Designing a minibinder against large ribosomal subunit protein uL6

The target is large ribosomal subunit protein uL6 from the Patescibacteria group.

Target sequence: MARMGKQPVLLPEGVTAEVSAGAIGISGPKGTLQRKLPRGLAVTTVADSLVVEKKKNTKDADALQGTIRAHILNMVSGVTQGWEKKLEIVGAGYRAEMKDGKLVLAIGYSHPVIFDAPEGISFAVEKLDITVAGADREVVGQTAARIRAARPPDVYKGKGIRYKGEVVRKKPGKQAAKVGE

Starting binder sequence: DDEAKMKAAMEEIIKEAEKELKELEKKGGGSNREFIEANLKRLKKMKNPEEARLFIENIIEILEQQ

A model of the two together, with the target as the first chain:
């Protein structure tokens, strides 16, 4: 096996790459992504794969080689599989809907909270479940984090927006705290 | 002979790949079905077992990024 950073990244069926002096583009069924390459690295196409090569043999270049390979792999996965984050709303009277292409949340404020999908991102709402999807892993994660941050789960009843499967620790309620004193 | 051994090895690789990729398809909720089907088709056309093993390892690596 080659060293981790030198291991090629496969371009599977349906994926093409455009390699230039300072950037790499990856295209697939779910979109196209581009990434700038740091100085000291080059990407070359070998058969059906991409290879990240160091221009200089330094410790910094070794670390960057592995990081850039991982990013390219994430890009390939994104344009083929897509990335998604699932959120859920917990709380009586809270709701979510898609209206005029925007995510509209009723989460306990005096006015609705509205999110526009960034370029390349889509929202899907089913009852109290929100799915954020797209080809760019970073933008999907950032967008999901912004939505959760609008109303994070509270410490008493866990009301708010959480990641699906997120463990939310709760404090005892006021009646329980009153008795336990 | 060597040709028969290579064909037997390829059949085993394809069987294991179908099983493993089917489990990954279930984990992904079916959204990667077309990707898996396209790359299984490509695998079934391969003749060299060493090449096929590397190909499948790489496909699995892509799927496990999720």
């Amino acid at each position: 096996m080659a060293r981790m950073g030198k291991q090629p990244v496969l371009l599977p069926e349906g994926v093409t790459a455009e390699v230039s002096a300072g950037a790499i583009g990856i295209s697939g069924p779910k979109g196209t992504l581009q990434r700038k390459l740091p100085r000291g690295l080059a990407v070359t196409t070998v058969a059906d794969s991409l290879v990240v090569e160091k221009k200089k043999n330094t410790k910094d270049a070794d670390a960057l080689q592995g990081t850039i390979r991982a990013h390219i792999l994430n890009m390939v996965s994104g344009v083929t599989q897509g990335w998604e984050k699932k959120l859920e709303i917990v709380g009586a009277g809270y709701r979510a809907e898609m209206k005029d292409g925007k995510l509209v949340l009723a989460i306990g404020y005096s006015h609705p909270v509205i999110f526009d999908a960034p370029e390349g991102i889509s929202f899907a709402v089913e009852k109290l479940d929100i799915t954020v999807a797209g080809a760019d892993r970073e933008v999907v994660g950032q967008t999901a984090a912004r939505i959760r941050a609008a109303r994070p789960p509270d410490v008493y009843k866990g009301k708010g927006i959480r990641y699906k499967g997120e463990v939310v620790r709760k404090k005892p309620g006021k009646q329980a705290a009153k008795v336990g004193e | 002979d060597d040709e028969a051994k290579m064909k037997a090895a390829m059949e085993e690789i394809i069987k294991e790949a179908e099983k493993e990729l089917k489990e990954l398809e279930k984990k992904g909720g079916g959204s990667n079905r077309e990707f898996i089907e396209a790359n299984l088709k490509r695998l079934k056309k391969m003749k060299n077992p060493e090449e096929a093993r590397l190909f499948i390892e790489n496909i699995i690596e892509i799927l496990e990024q999720q």

Every gain, loss and unchanged result described here, like every structure, is a computed estimate rather than a measurement.

What happens when the binder's second helix takes the swap Asn32 to His? The variant ranks about the same as the starting design, which remains the current lead. Asn32 only grazes the target's Gln81, whereas histidine forms a hydrogen bond with it. Elsewhere, binder Leu54 gains contact with target Pro8 and Leu10, and binder Gln65 loses target Ser77. Together these changes bring no clear advantage.

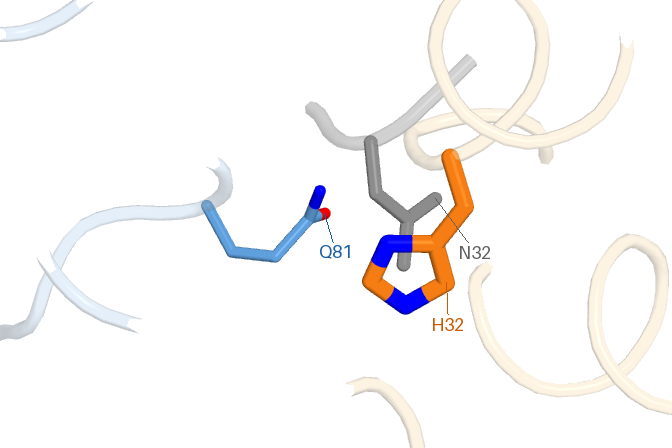
Asn32 to His beside target Gln81, with the old side chain in gray, the new one in orange and the target in blue. In every panel, a dashed line is a polar contact in that particular model; the description keeps to bonds found in a majority of the models.

How does Phe35 to Leu, also in the second helix, fare? It ranks worse. The phenylalanine ring rests against the target's Pro12, Thr80 and Gln81, and with leucine the binder cannot be placed reliably. Leucine is still hydrophobic, but it probably lacks the broad face needed to span these residues.

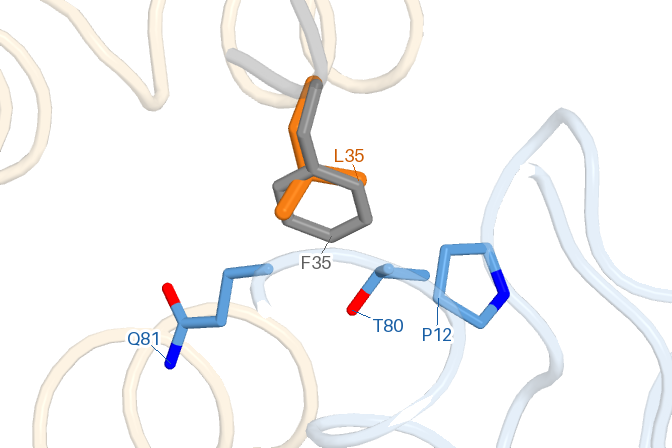
Phe35 to Leu, with target Pro12, Thr80 and Gln81.

What about Ile59 to Glu, in the binder's third helix? This variant ranks worse than the current lead. Ile59 makes a nonpolar contact with the target's Leu10. The glutamate version yields no dependable model of the complex, but a likely cost is placing a charge, which prefers water, against a hydrophobic surface.

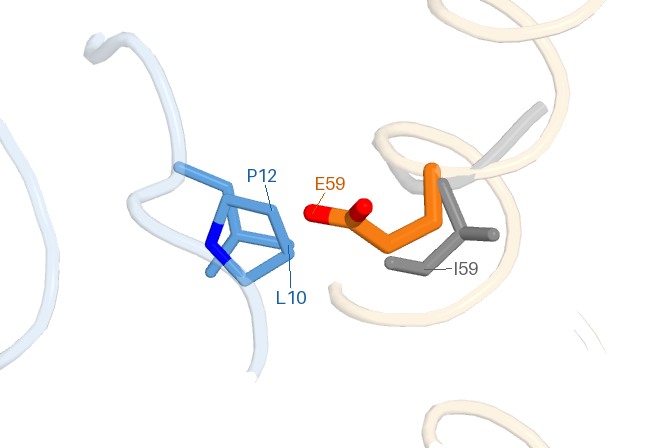
Ile59 to Glu, laid onto the earlier design's pose, with target Leu10 and Pro12.

Back in the second helix, what does Phe35 to Val do? The design ranks worse. Valine replaces the ring that covers target Pro12, Thr80 and Gln81 with a short, branched side chain less suited to helices, and the binder's position becomes uncertain. Since leucine also falls short, hydrophobicity alone seems insufficient here, and size or aromatic shape may matter.

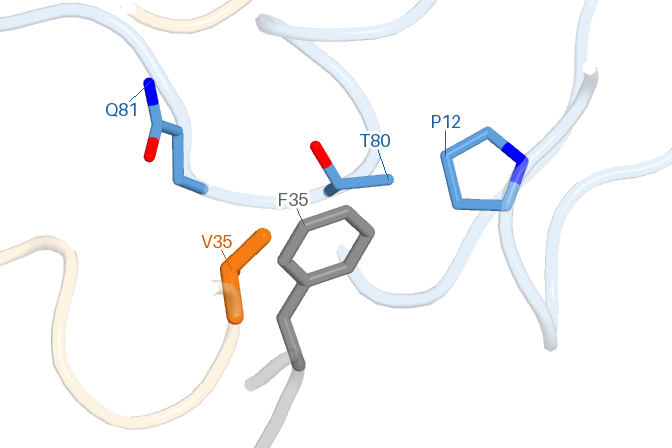
Phe35 to Val, with target Pro12, Thr80 and Gln81.

What comes of Gln66 to Asn, at the binder's C-terminal tip? The result is a worse ranking. Gln66 hydrogen-bonds to the target's Ser77 and to the backbone of its Gly82, while lying against its Trp83. Asparagine offers the same amide on a chain one carbon shorter, which may put those partners out of reach, though the modelled complex is too uncertain to show this.

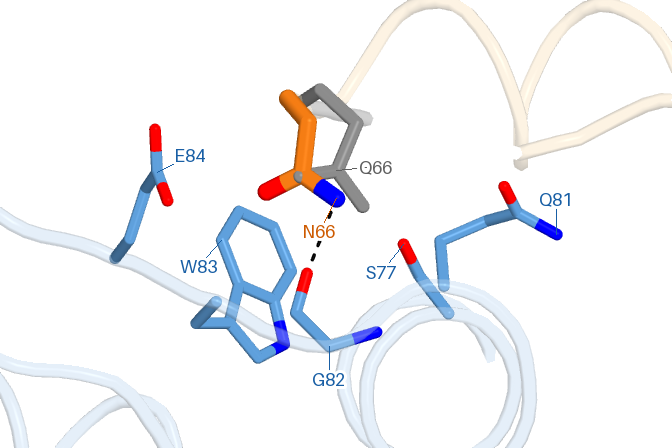
Gln66 to Asn, with target Ser77, Gln81, Gly82, Trp83 and Glu84.

And Gln66 to Ser, at the same tip? It too ranks worse, with no trustworthy placement on the target. Serine can form hydrogen bonds, but it is probably too small to link target Ser77 and Gly82 while touching Trp83, as glutamine does. Both swaps suggest that this position needs length as well as polarity.

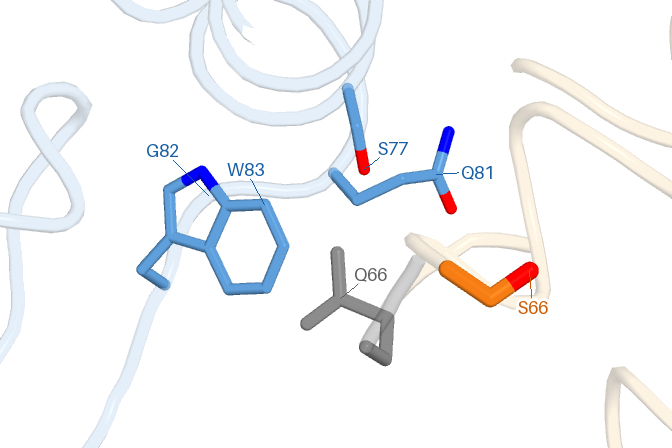
Gln66 to Ser, laid onto the earlier design's pose, with target Ser77, Gln81, Gly82 and Trp83.

How does the design respond to Asn58 to Thr, in the third helix? It ranks better, and this variant becomes the current lead. Asparagine touches only the target's Leu10. Threonine touches both Val9 and Leu10 and hydrogen-bonds to the Leu10 backbone, so its pairing of methyl and hydroxyl seems to suit a loop that exposes both nonpolar side chains and backbone.

Other contacts rearrange as well. Binder Leu54 meets target Leu10, and binder Glu57 and Gln65 gain hydrogen bonds to target Gln7 and the Asn74 backbone, respectively. Meanwhile, binder Asn39 stops packing against target Glu13, binder Leu63 leaves target Gln81, and the backbone of binder Ile62 loses its bond to target Ser77.

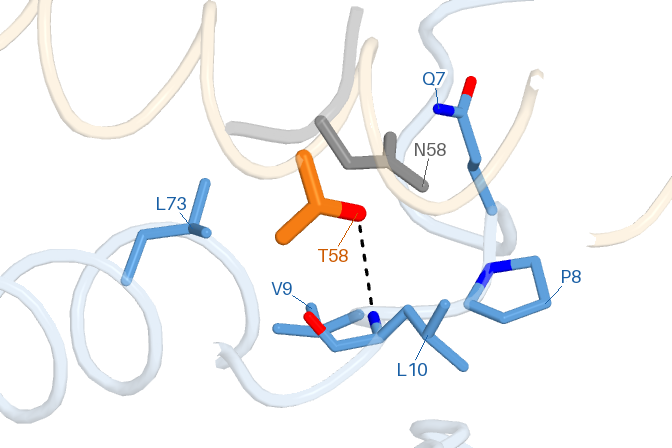
Asn58 to Thr, with target Gln7, Pro8, Val9, Leu10 and Leu73.

With Thr58 in place, what is the effect of Phe55 to Trp in the third helix? The variant ranks far worse. Phe55 sits against the target's Leu10, and tryptophan leaves the complex without a reliable arrangement. The side chain is still aromatic, so its larger double ring may simply not fit beside this target loop.

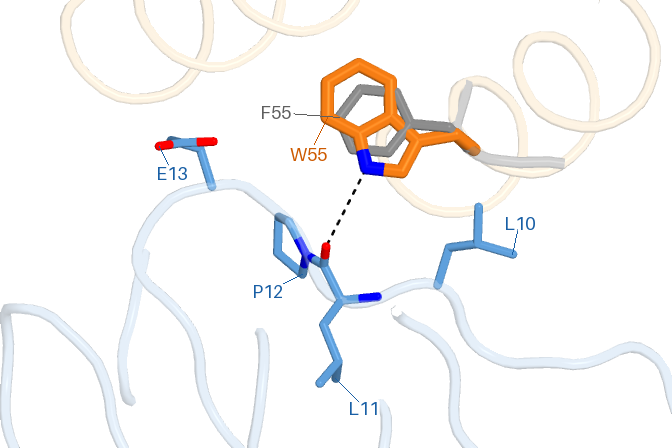
Phe55 to Trp, with target Leu10, Leu11, Pro12 and Glu13.

What does a charge reversal earlier in that helix, Glu51 to Arg, bring? It ranks better and joins Thr58 in the current lead. Glutamate only brushes the target's Leu10, while arginine forms a salt bridge with the target's Asp48. Offering a positive charge to that acidic residue plausibly explains the gain, which comes even though binder Thr58 no longer packs against target Leu10 and binder Gln65 loses its bond to the target's Asn74 backbone.

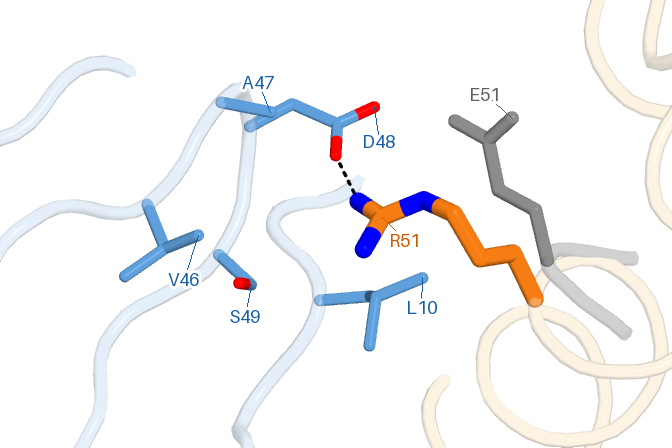
Glu51 to Arg, with target Leu10, Val46, Ala47, Asp48 and Ser49.

Where does Ile62 to Val, late in the third helix, leave the design? It ranks better, so Val62 is carried forward. Isoleucine contacts target Pro12, Val76 and Ser77. Valine, one carbon smaller, gives up Pro12 but keeps the other two, and its backbone hydrogen bond to Ser77 returns. Binder Gln65 also comes to rest against that serine. The smaller side chain may let the binder and target helices settle together more comfortably.

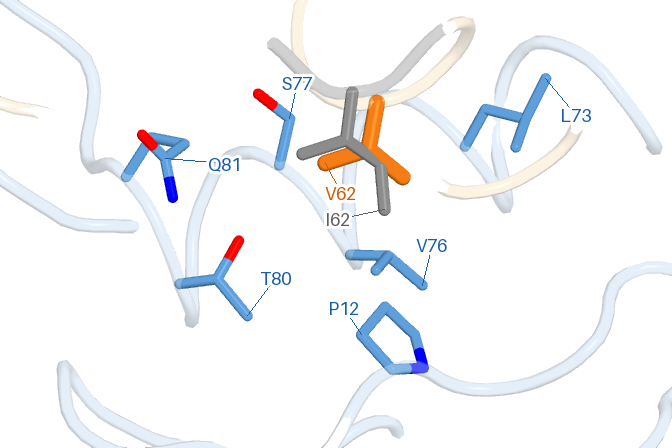
Ile62 to Val, with target Pro12, Leu73, Val76, Ser77, Thr80 and Gln81.

What if the second helix takes two swaps at once, Asn32 to Met and Arg42 to Lys? The pair ranks better, and both enter the current lead. Methionine, like the asparagine before it, hardly reaches target Gln81. Lysine keeps arginine's salt bridge to target Asp48 and hydrogen bond to the target's Leu11 backbone, and adds packing against target Glu13. Elsewhere, binder Arg51 gains contact with target Leu10, and binder Leu63 with target Gln81. A positive charge suits the acidic surroundings of position 42, but neither swap is tested alone, so the credit cannot be divided.

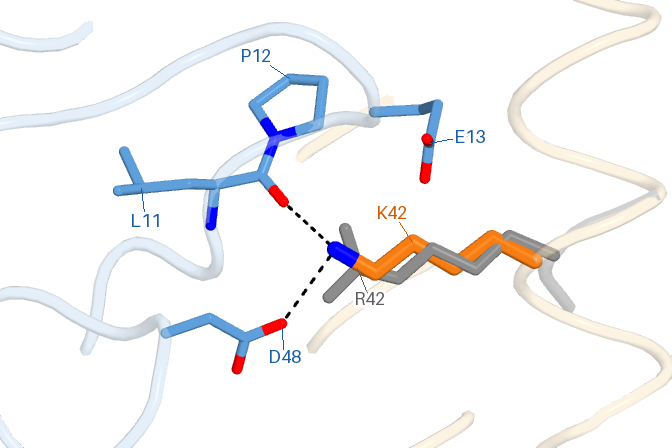
Arg42 to Lys, with target Leu11, Pro12, Glu13 and Asp48.

How does Glu57 to Val, in the third helix, compare? It ranks far worse than the current lead. Glu57 hydrogen-bonds to the target's Gln7, which valine's side chain cannot do, and no convincing bound arrangement emerges. The missing bond may contribute, as may valine's weaker preference for helices, but that contact alone does not clearly explain so large a drop.

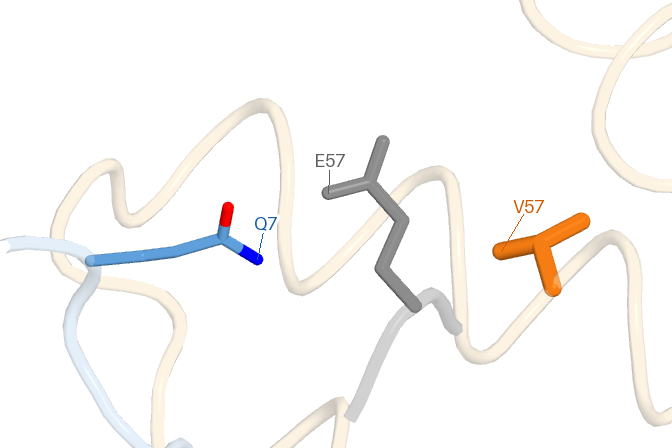
Glu57 to Val, laid onto the earlier design's pose, with target Gln7.

What follows from Phe55 to Leu, in the same helix? This swap ranks worse. Leucine still touches the target's Leu10, but the surrounding contacts shift. Binder Thr58 trades target Val9 for Pro12, binder Ile59 loses that proline, binder Gln65 loses target Ser77, and binder Asn39 gains packing against target Glu13. With both a larger and a smaller replacement ranking lower, phenylalanine appears to have a fitting size and shape for this spot.

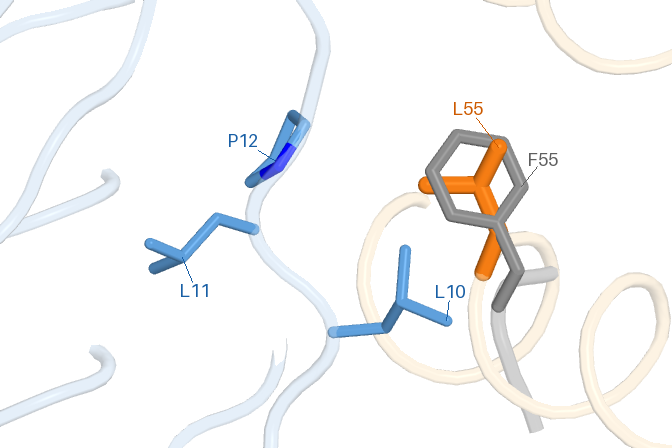
Phe55 to Leu, with target Leu10, Leu11 and Pro12.

Near the end of the third helix, what does Gln65 to Leu do? The ranking is essentially unchanged, and the current lead keeps glutamine. Gln65 lies against target Leu73, Asn74, Ser77 and Trp83. Leucine retains all but Ser77, while binder Arg51 loses its contact with target Leu10. This position seems to work mainly through packing, which a nonpolar side chain of similar size can also supply.

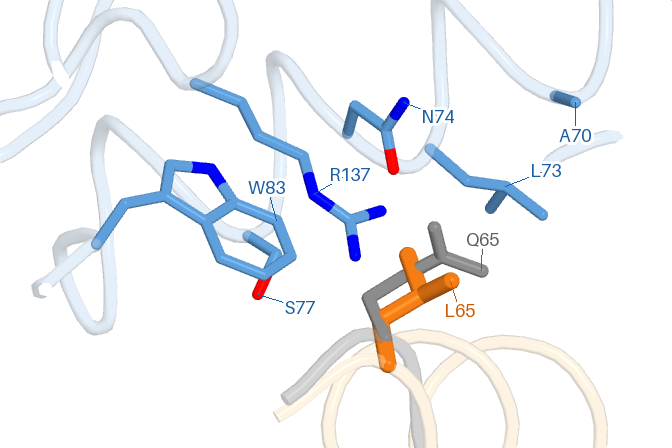
Gln65 to Leu, with target Ala70, Leu73, Asn74, Ser77, Trp83 and Arg137.

How does Glu61 to Ile, a helical turn earlier, turn out? The variant ranks far worse. Glu61 forms a salt bridge with the target's Arg69 and leans on its Leu73, whereas isoleucine has no charge and only skims Leu73. The binder shifts on the target, and its Glu57, Thr58 and Gln65 lose their contacts with target Gln7, Val9 and Leu73, respectively. The charge pair probably helps hold the third helix in position.

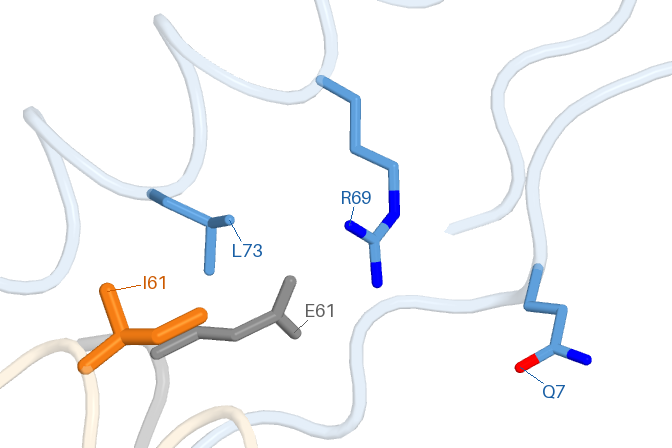
Glu61 to Ile, with target Gln7, Arg69 and Leu73.

What is the result of Leu63 to Thr, also in the third helix? It ranks worse. Leucine rests against the target's Gln81, while the shorter, more polar threonine makes no lasting contact with the target. Binder Met32 picks up Gln81, and binder Gln65 exchanges packing for a hydrogen bond at target Asn74. However, binder Thr58 loses target Val9, and binder Val62 loses its backbone bond to target Ser77. Leucine's reach and its preference for helices may both help seat this end of the binder.

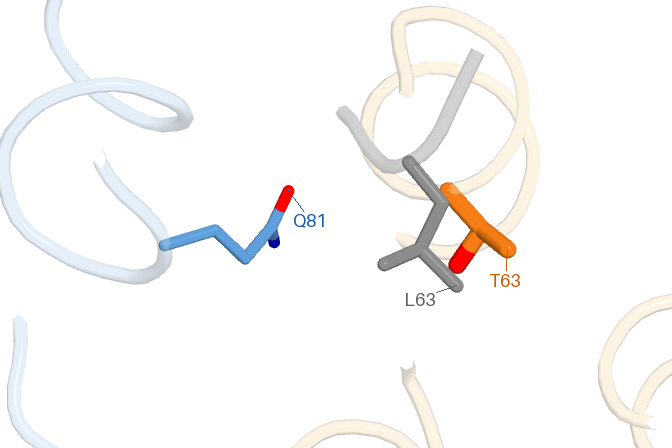
Leu63 to Thr, with target Gln81.

Which design is best overall? It is the one combining Asn32 to Met, Arg42 to Lys, Glu51 to Arg, Asn58 to Thr and Ile62 to Val. It ranks far better than the starting design, and its interface is predicted with confidence.

Final binder sequence: DDEAKMKAAMEEIIKEAEKELKELEKKGGGSMREFIEANLKKLKKMKNPERARLFIETIIEVLEQQ

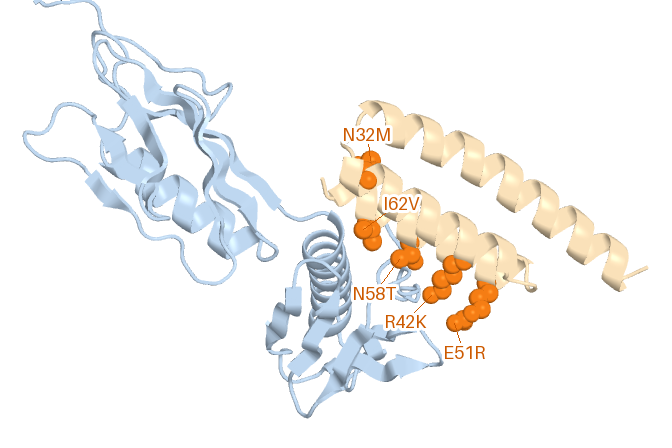
The whole final complex, with the target in pale blue, the binder in pale orange and the side chains that differ from the start as orange spheres.

What does this target want from a binder? Along the target loop from Gln7 to Glu13, the predictions favor closely fitted nonpolar side chains supported by hydrogen bonds. On the binder, that means phenylalanine at 35 and 55, a hydrophobic residue such as isoleucine at 59, threonine at 58 to engage the target's Leu10 backbone, and glutamate at 57 facing its Gln7. They also favor complementary charges, with binder Arg51 and Lys42 near target Asp48 and binder Glu61 opposite target Arg69, although lysine's advantage over arginine at 42 is not separated from the swap to Met32.

Against the target stretch from Leu73 to Trp83, the predictions favor a compact valine at binder position 62, leucine at 63 and the long, polar glutamine at 66. Position 65 accepts glutamine or leucine, and position 32 also appears tolerant. The binder swaps they disfavor are smaller aliphatic residues at 35, tryptophan or leucine at 55, a negative charge at 59, shorter polar residues at 63 and 66, and branched nonpolar residues in place of the glutamates at 57 and 61.